# Nanobody edits against an Amycolatopsis anti-sigma factor antagonist

The target was an anti-sigma factor antagonist from Amycolatopsis.

Target sequence: MENLRIRVEGSPAGKALILRVEGEVDALTLDRFARQLRQVLACAVAEGAVVLELQQVHFLSCAGAEVLAEAQRRFRELGVPVEVKASRAVLRALQVTGLSKLLSVPPVVA

Starting nanobody, numbered sequentially along the chain: EVQLVESGGGVVQPGGSLRLSCVASRIDLSKNTIAWYRQTPGNQRDWLATINPEGFTVYADSVKGRFTVSRDNAKNTVYLQMNSLRPEDTALYYCRDGPRNYWGQGTLVTVSS

Backbone model:
């Protein structure tokens, strides 16, 4: 079993790409995670919006949090709407690294 | 005046294969993100696959492992290779230059038992 699984789907309306991530973003999986975010960023320009479903991410390293934050900055620069659905582990990692404000975290946590 | 033309559709038995082509005029497909969609009557268009300028590809789960998108830069063409076709793959197939929202006319694929 791989420690990280990544799937991509189109939304029912065809206006968004959905990236579903499950497992752990650590030193062994970081490059795959970063590459997939880059692919989704490139494809989101074609589709217009992105949803990052990270509720099944059980561990996110500080480097992984920085990758997420950089992706959000790139999405904002391109005018691509992005929604992040975070697990507790993801929220904790973003808080510890001081990066939670760089993502539009759902107000349920705040 | 960008034009995208899909071709390669037809009638095929379940389990068969087809390769669709998307040819463009007036844009360099190797420098653009190109996506494939399909549409059945009465439904919205479904995203299938995308290829970006760096050569990265992403696929919808419903077609992952059966469909492959590729590019031939010398021919300014993007392909969709469709294997293990099923009756539910029957649809009108489109390629799209996403940022400019240009669509081709579509090519019809019919998978009949």
């Amino acid at each position: 079993m791989e420690n990280l699984r990544i799937r991509v789907e189109g939304s029912p309306a065809g206006k968004a790409l959905i990236l579903r991530v499950e497992g752990e973003v650590d030193a062994l999986t970081l490059d795959r995670f970063a590459r997939q975010l880059r692919q989704v960023l490139a494809c989101a320009v074609a589709e217009g919006a992105v949803v990052l479903e990270l509720q099944q991410v059980h561990f996110l390293s500080c480097a992984g949090a920085e990758v997420l934050a950089e992706a959000q900055r790139r999405f904002r620069e391109l005018g691509v709407p992005v929604e992040v659905k975070a697990s507790r582990a993801v929220l904790r990692a973003l808080q510890v690294t001081g990066l939670s404000k760089l993502l539009s975290v759902p107000p349920v946590v705040a | 005046e960008v034009q995208l033309v899909e071709s390669g559709g037809g009638v095929v038995q379940p389990g068969g294969s087809l390769r669709l082509s998307c040819v463009a005029s007036r844009i360099d497909l190797s420098k653009n993100t190109i996506a494939w969609y399909r549409q059945t009557p009465g439904n919205q268009r479904d995203w299938l696959a995308t290829i970006n300028p760096e050569g990265f590809t992403v696929y919808a789960d419903s077609v992952k492992g059966r469909f492959t998108v590729s590019r031939d830069n010398a021919k300014n063409t993007v392909y969709l290779q469709m294997n293990s076709l099923r009756p539910e793959d029957t649809a009108l197939y489109y390629c799209r230059d996403g940022p400019r929202n240009y669509w081709g006319q579509g090519t019809l694929v019919t998978v009949s038992s």

All structures and outcomes below are a structural model's predictions, plausible but unverified by experiment.

## Trial 1

The Phe56→Asn/Val58→Glu/Arg96→Tyr variant looked like a step backward in predicted binding. It made two hydrophobic CDR2 residues polar and removed a positive charge from CDR3. Neither it nor the starting design had a reliable pose, so contacts could not explain the decline.

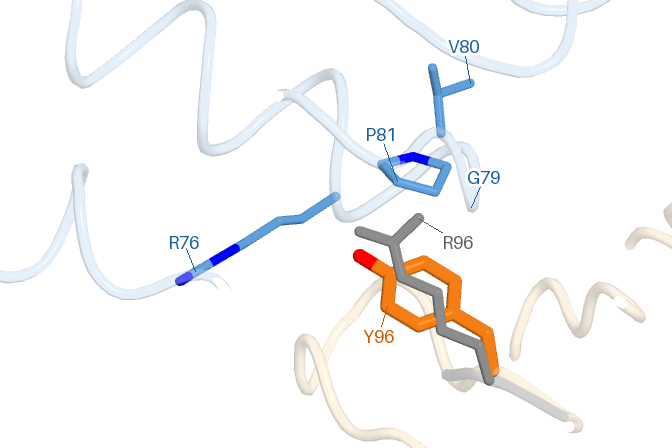
Arg96→Tyr near target Arg76, Gly79, Val80 and Pro81, with the old side chain gray, the new one orange and target residues blue. Only one of the repeated predictions is pictured each time, with dashes for its possible hydrogen bonds; only those that persist from model to model count as bonds in the text.

## Trial 2

Phe56→Glu/Gly98→Trp, placed in the starting design, seemed unfavorable to modelled binding. CDR2 gained an acid and CDR3 a bulky ring, but the binder's position on the target remained uncertain.

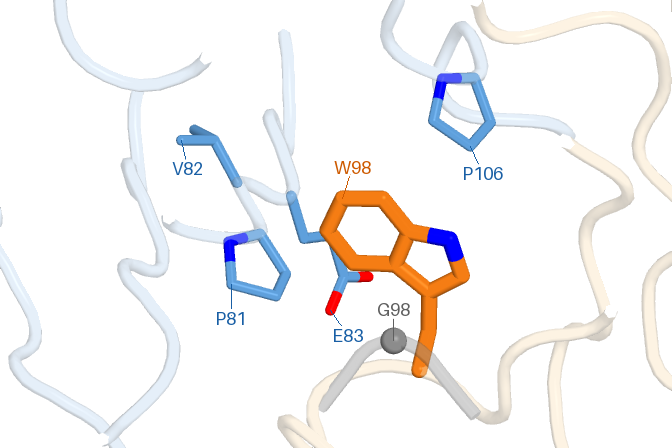
Gly98→Trp near target Pro81, Val82, Glu83 and Pro106.

## Trial 3

With Phe56→Tyr/Arg96→Gly, predicted affinity went down. The first edit added only a hydroxyl, while the second removed a whole side chain. Again there was no trustworthy interface to interpret, and the starting design was kept.

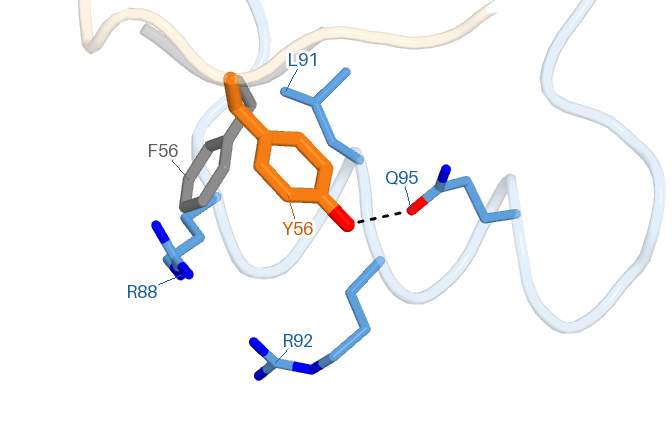
Phe56→Tyr near target Arg88, Leu91, Arg92 and Gln95.

## Trial 4

Introducing Asn52→Ser increased predicted affinity. A well-defined pose emerged, with Ser52 of CDR2 resting against Ala42 on a target helix. The shorter side chain probably let the loop approach that helix more closely. This became the best design so far.

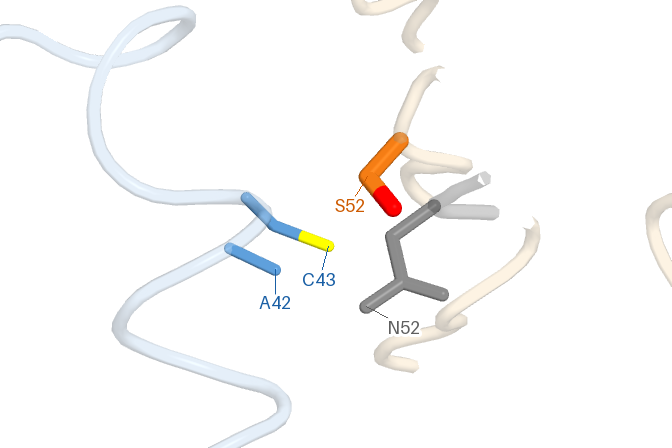
Asn52→Ser beside target Ala42 and Cys43.

## Trial 5

Computed binding strength for Thr50→Asp/Thr57→Tyr/Arg96→Ser was far lower than for the best design so far. Previously, binder Thr50 had lain against target Cys43, Thr57 had grazed Gln39 and Cys43, and Arg96 had hydrogen-bonded to the backbone of target Ala46. The variant had no dependable pose. Burying a charge against Cys43 may have been costly, although the edits could not be separated.

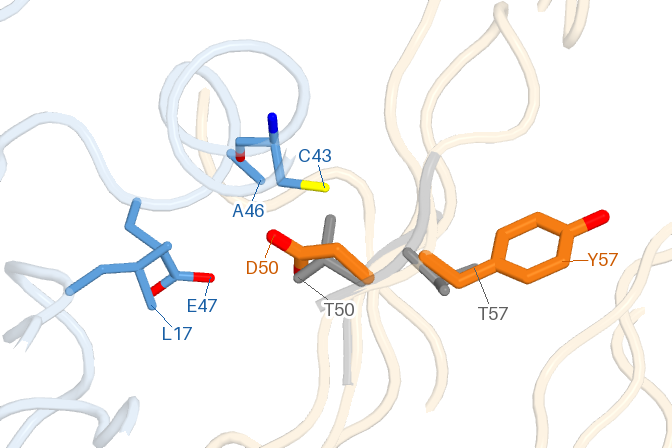
Thr50→Asp/Thr57→Tyr overlaid near target Leu17, Cys43, Ala46 and Glu47.

## Trial 6

The Phe56→Asn/Val58→Pro/Tyr59→Arg variant looked like a large setback in the model. Binder Phe56 had covered target Gln39 and Ala42, Val58 had nestled among Val8, Gln39 and Cys43, and Tyr59 had brushed Val8. The pose became uncertain, perhaps because these CDR2 edits removed nonpolar surface and proline distorted the backbone.

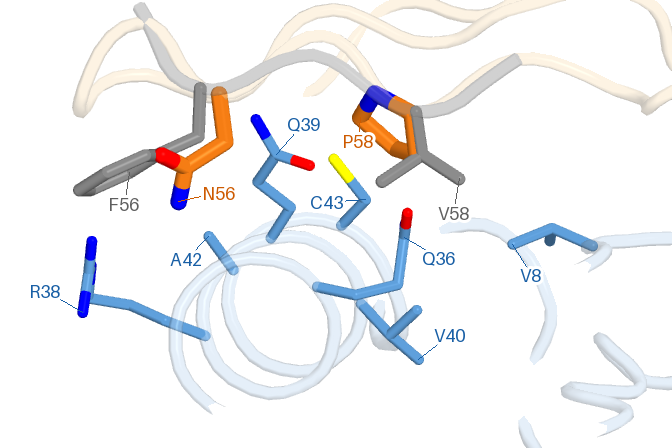
Val58→Pro/Phe56→Asn overlaid near target Val8, Gln36, Arg38, Gln39, Val40, Ala42 and Cys43.

## Trial 7

Tyr59→Leu/Pro99→Leu appeared to work against predicted binding. Binder Tyr59 had only skimmed target Val8, while Pro99 in CDR3 had sat against the loop residue Val45. Both replacements were hydrophobic, yet no clear pose remained, and the contacts did not reveal which edit was responsible.

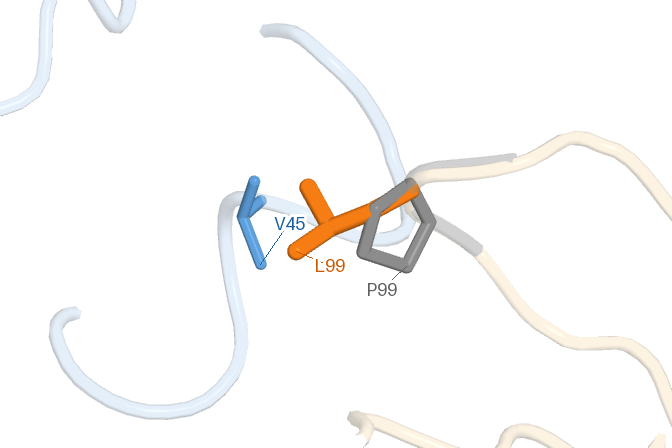
Pro99→Leu overlaid near target Val45.

## Trial 8

With Thr50→Ser/Asn101→Asp, predicted affinity went up. Binder Ser50 kept the contact with target Cys43 despite lacking threonine's methyl group. Position 101 in CDR3 had no persistent target contact before or after, so the contacts left the gain unexplained. Both edits were carried forward.

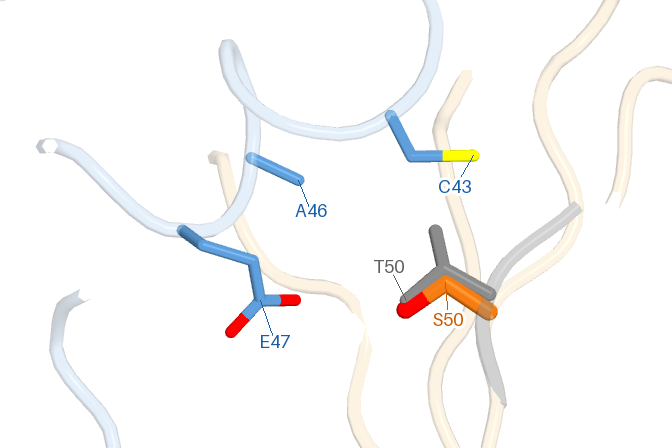
Thr50→Ser near target Cys43, Ala46 and Glu47.

## Trial 9

Introducing Thr33→Leu decreased predicted affinity. This CDR1 position pressed against target Cys43 and Ala46 with either side chain. Leucine gained no new partner, and its bulk may have fitted less well than the compact threonine, which was retained.

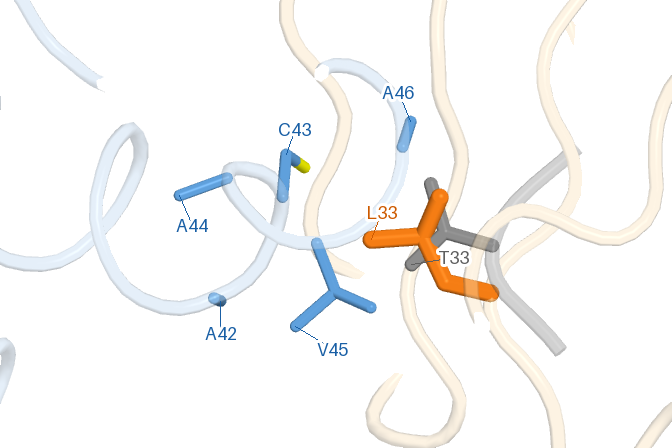
Thr33→Leu near target Ala42, Cys43, Ala44, Val45 and Ala46.

## Trial 10

Modelled binding for Val58→Ala was weaker than for the best design so far. Binder Val58 had reached both Val40 and Cys43 on the target helix, whereas alanine reached only Cys43. The backbone hydrogen bond between binder Asp61 and Val8 in a target strand also disappeared. Valine's branches probably filled space that helped seat the neighboring framework.

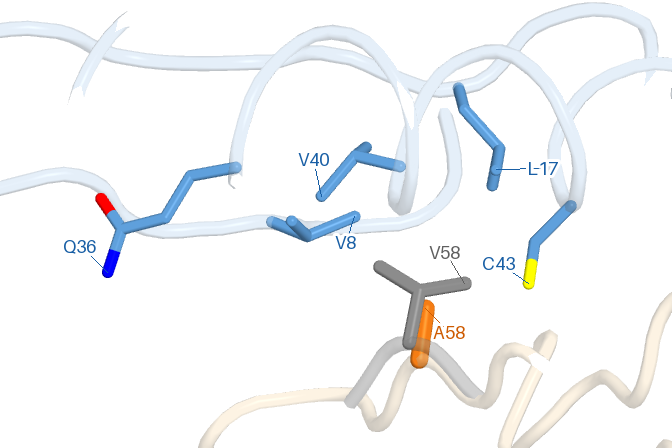
Val58→Ala near target Val8, Leu17, Gln36, Val40 and Cys43.

## Trial 11

The Gly98→Leu/Pro99→Arg variant looked like a large improvement in predicted binding. In CDR3, Gly98 had made only glancing contact with target Ala46, whereas Leu98 lay against Val45 and formed a backbone hydrogen bond with Lys15. Arg99 gave up proline's contact with Ala46 and found no lasting partner.

Elsewhere, binder Gln44 gained contact with target Pro12, Ser52 with Cys43, and Arg96 with Lys15. Leucine's nonpolar contact and the removal of proline's constraint may both have helped the loop settle. The pair entered the best design so far.

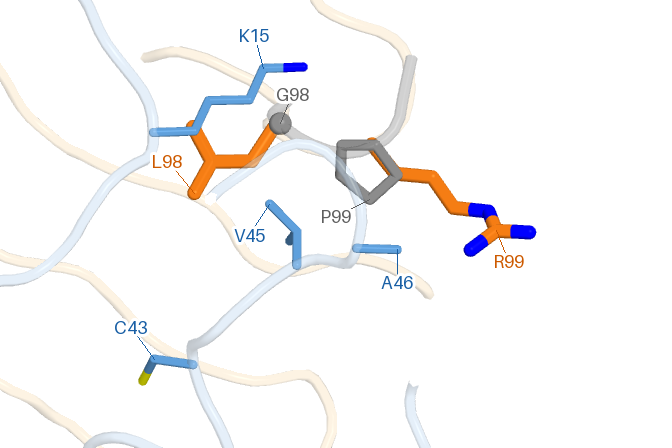
Gly98→Leu/Pro99→Arg near target Lys15, Cys43, Val45 and Ala46.

## Trial 12

Thr33→Ser/Phe56→Leu/Thr57→Leu seemed strongly unfavorable to computed binding. Binder Thr33 had contacted target Cys43, Phe56 had leaned on Arg38 and Ala42, and Thr57 had lightly touched Gln39 and Cys43. Changing these helix-facing residues together left no reliable pose, and no single edit could be blamed.

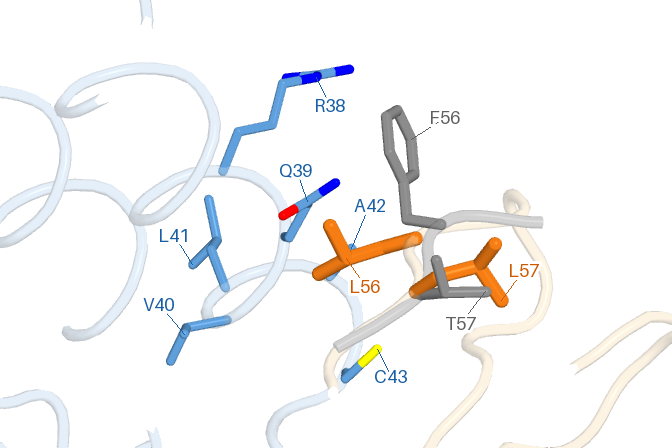
Phe56→Leu/Thr57→Leu overlaid near target Arg38, Gln39, Val40, Leu41, Ala42 and Cys43.

## Trial 13

With Lys31→Asp, predicted affinity stayed about level. Neither side chain at this CDR1 position engaged the target consistently, which probably explained why reversing the charge mattered little. Binder Val58 shifted from target Val8 toward Gln39 and Val40. The edit was not kept.

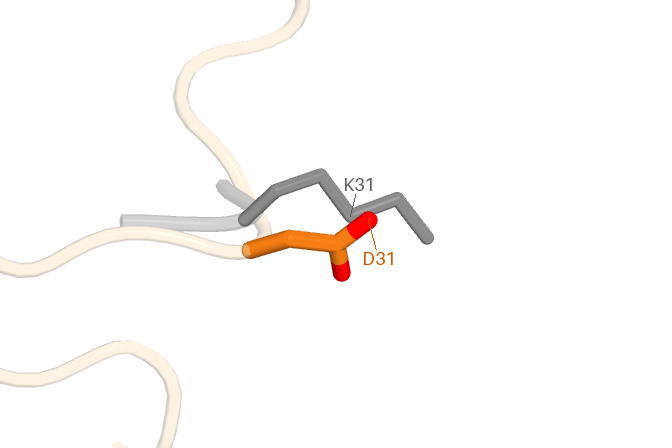
Lys31→Asp, with no target residue close enough to be drawn.

## Trial 14

Introducing Lys31→Gly/Ser50→Thr/Asp101→Asn sharply decreased predicted affinity, and the pose became doubtful. Binder Lys31 had been free of the target, and Ser50 had contacted Cys43. Asp101, however, by now lay against target Lys15 and formed a salt bridge with it. Neutral asparagine could not supply that charge pairing, making it a plausible but unisolated cause.

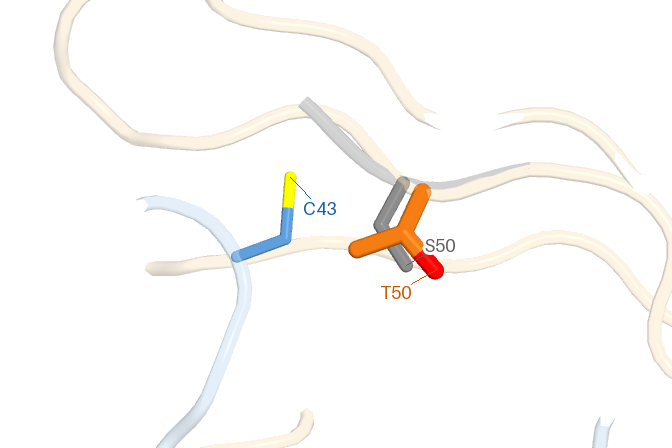
Ser50→Thr beside target Cys43.

## Trial 15

Predicted binding for Ile51→Asp was lower than for the best design so far. Both residues at this CDR2 position made only marginal contact with target Cys43, so the interface offered no explanation. This isoleucine usually points into a nanobody's core, where a charge might have disturbed the support for the loop.

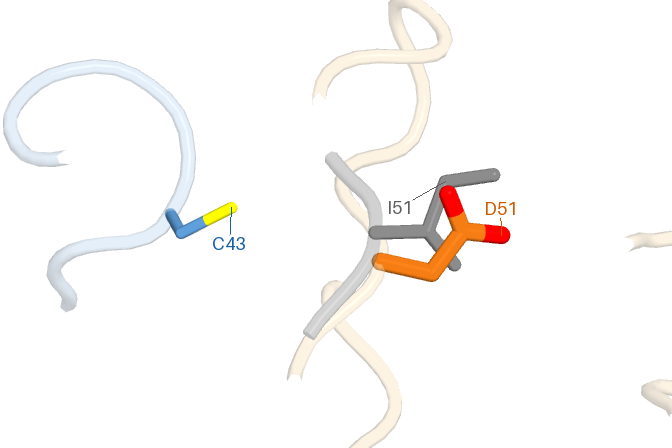
Ile51→Asp near target Cys43.

## Trial 16

The Ser50→Asn/Phe56→Leu/Leu98→Lys variant looked like a major step backward in modelled binding. Binder Ser50 had met target Cys43, Phe56 had covered Arg38 and Ala42, and Leu98 had engaged Val45 and Lys15. No clear pose survived. Asparagine may have crowded Cys43, while lysine would have brought a positive charge close to target Lys15.

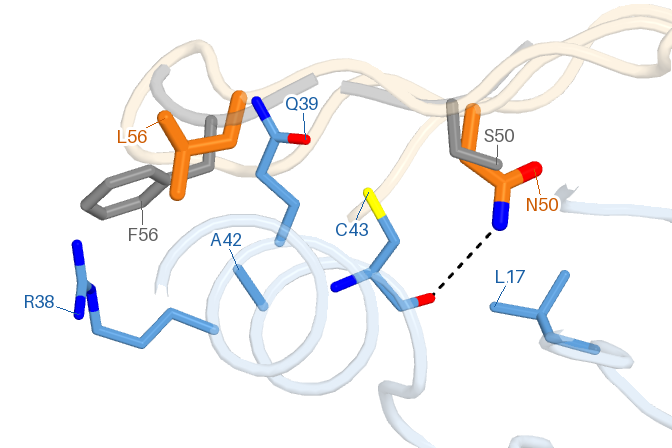
Phe56→Leu/Ser50→Asn near target Leu17, Arg38, Gln39, Ala42 and Cys43.

## Trial 17

Thr33→Trp/Ser50→Ile/Val58→Thr appeared highly detrimental to predicted binding. All three original binder residues had touched target Cys43, and Val58 had also reached Val8. The pose was no longer well defined, possibly because tryptophan and isoleucine overfilled the space around Cys43 while threonine put a hydroxyl into a nonpolar contact.

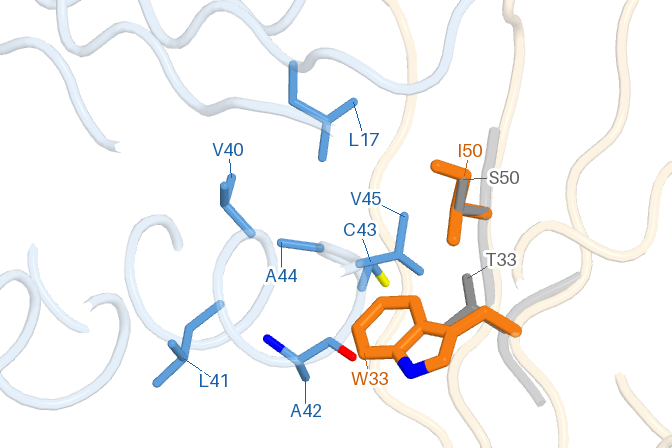
Thr33→Trp/Ser50→Ile overlaid near target Leu17, Val40, Leu41, Ala42, Cys43, Ala44 and Val45.

## Trial 18

With Leu29→Ile/Ser50→Thr/Phe56→Leu, predicted affinity rose. Position 29 in CDR1 stayed out of steady contact, and Thr50 kept the contact with target Cys43. Leu56 held on to Ala42 but no longer reached Arg38. Binder Thr33 gained target Val45, while Ser52 lost Cys43, suggesting a small repacking along the helix.

No edit could be credited alone, but the result suggested that Leu56 and Thr50 had not by themselves caused the losses in trials 12, 14 and 16. All three edits were carried forward.

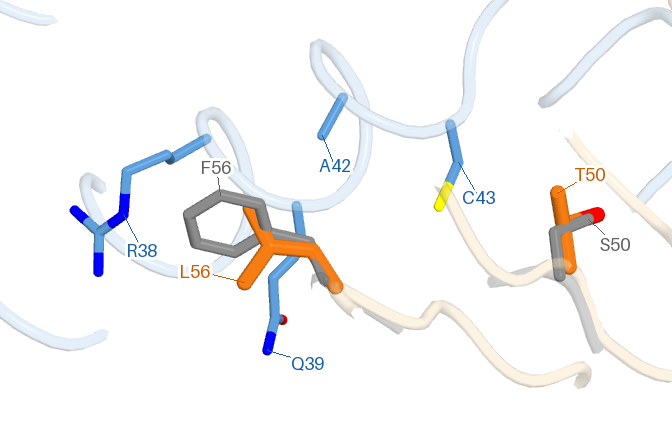
Phe56→Leu/Ser50→Thr near target Arg38, Gln39, Ala42 and Cys43.

## Trial 19

Introducing Leu56→Phe/Asp101→Asn greatly decreased predicted affinity and left the pose uncertain. Binder Leu56 had rested on target Ala42, and Asp101 had formed the salt bridge with Lys15. Because Phe56 had been compatible with earlier well-defined poses, losing the charge was the likelier cause, as in trial 14. However, Asn101 had also allowed a clear pose in trial 4, so any reliance on aspartate probably arose later.

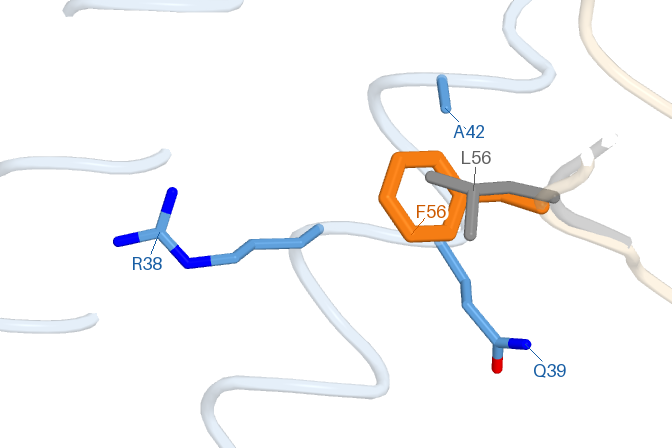
Leu56→Phe near target Arg38, Gln39 and Ala42.

## Final design and what the target favors

The best design overall came from trial 18. It carried Leu29→Ile/Asn52→Ser/Phe56→Leu/Gly98→Leu/Pro99→Arg/Asn101→Asp, with position 50 back at threonine. Its predicted binding was far better than that of the starting design, and its modelled interface was well defined.

Final sequence: EVQLVESGGGVVQPGGSLRLSCVASRIDISKNTIAWYRQTPGNQRDWLATISPEGLTVYADSVKGRFTVSRDNAKNTVYLQMNSLRPEDTALYYCRDLRRDYWGQGTLVTVSS

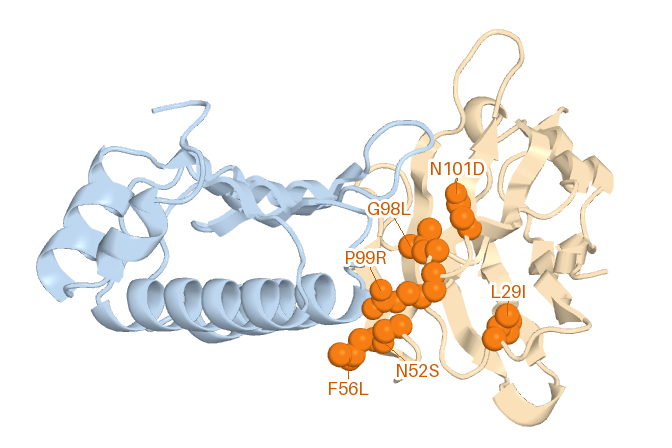
The final complex, with the target pale blue, the binder pale orange and side chains that differ from the start shown as orange spheres.

At the target helix around Ala42 and Cys43, the predictions favored compact binder side chains: threonine at 33, serine or threonine at 50, and serine at 52. Valine at 58 reached Gln39, Val40 and Cys43, and either leucine or phenylalanine at 56 could cover Ala42.

Near target Lys15 and Val45, they favored a hydrophobic Leu98 and an acidic Asp101, although neither was tested alone. Binder Arg96 hydrogen-bonded to the backbone of target Ala13 and Gly14, despite lying near the like charge of Lys15.

The unedited framework carried the rest of the interface. Binder Trp47 laid its ring against target Val8, Glu9, Gly10 and Leu17, and Asp61 contacted Arg7 and made a backbone hydrogen bond with Val8. Binder Tyr37, Gln44 and Arg45 held the target loop from Pro12 to Gly14.

The predictions argued against enlarging Thr33, shrinking Val58 or making Ile51 acidic. Less certainly, because these edits came in combinations, they disfavored larger or charged residues at 50, lysine at 98, and removing the negative charge that paired with target Lys15.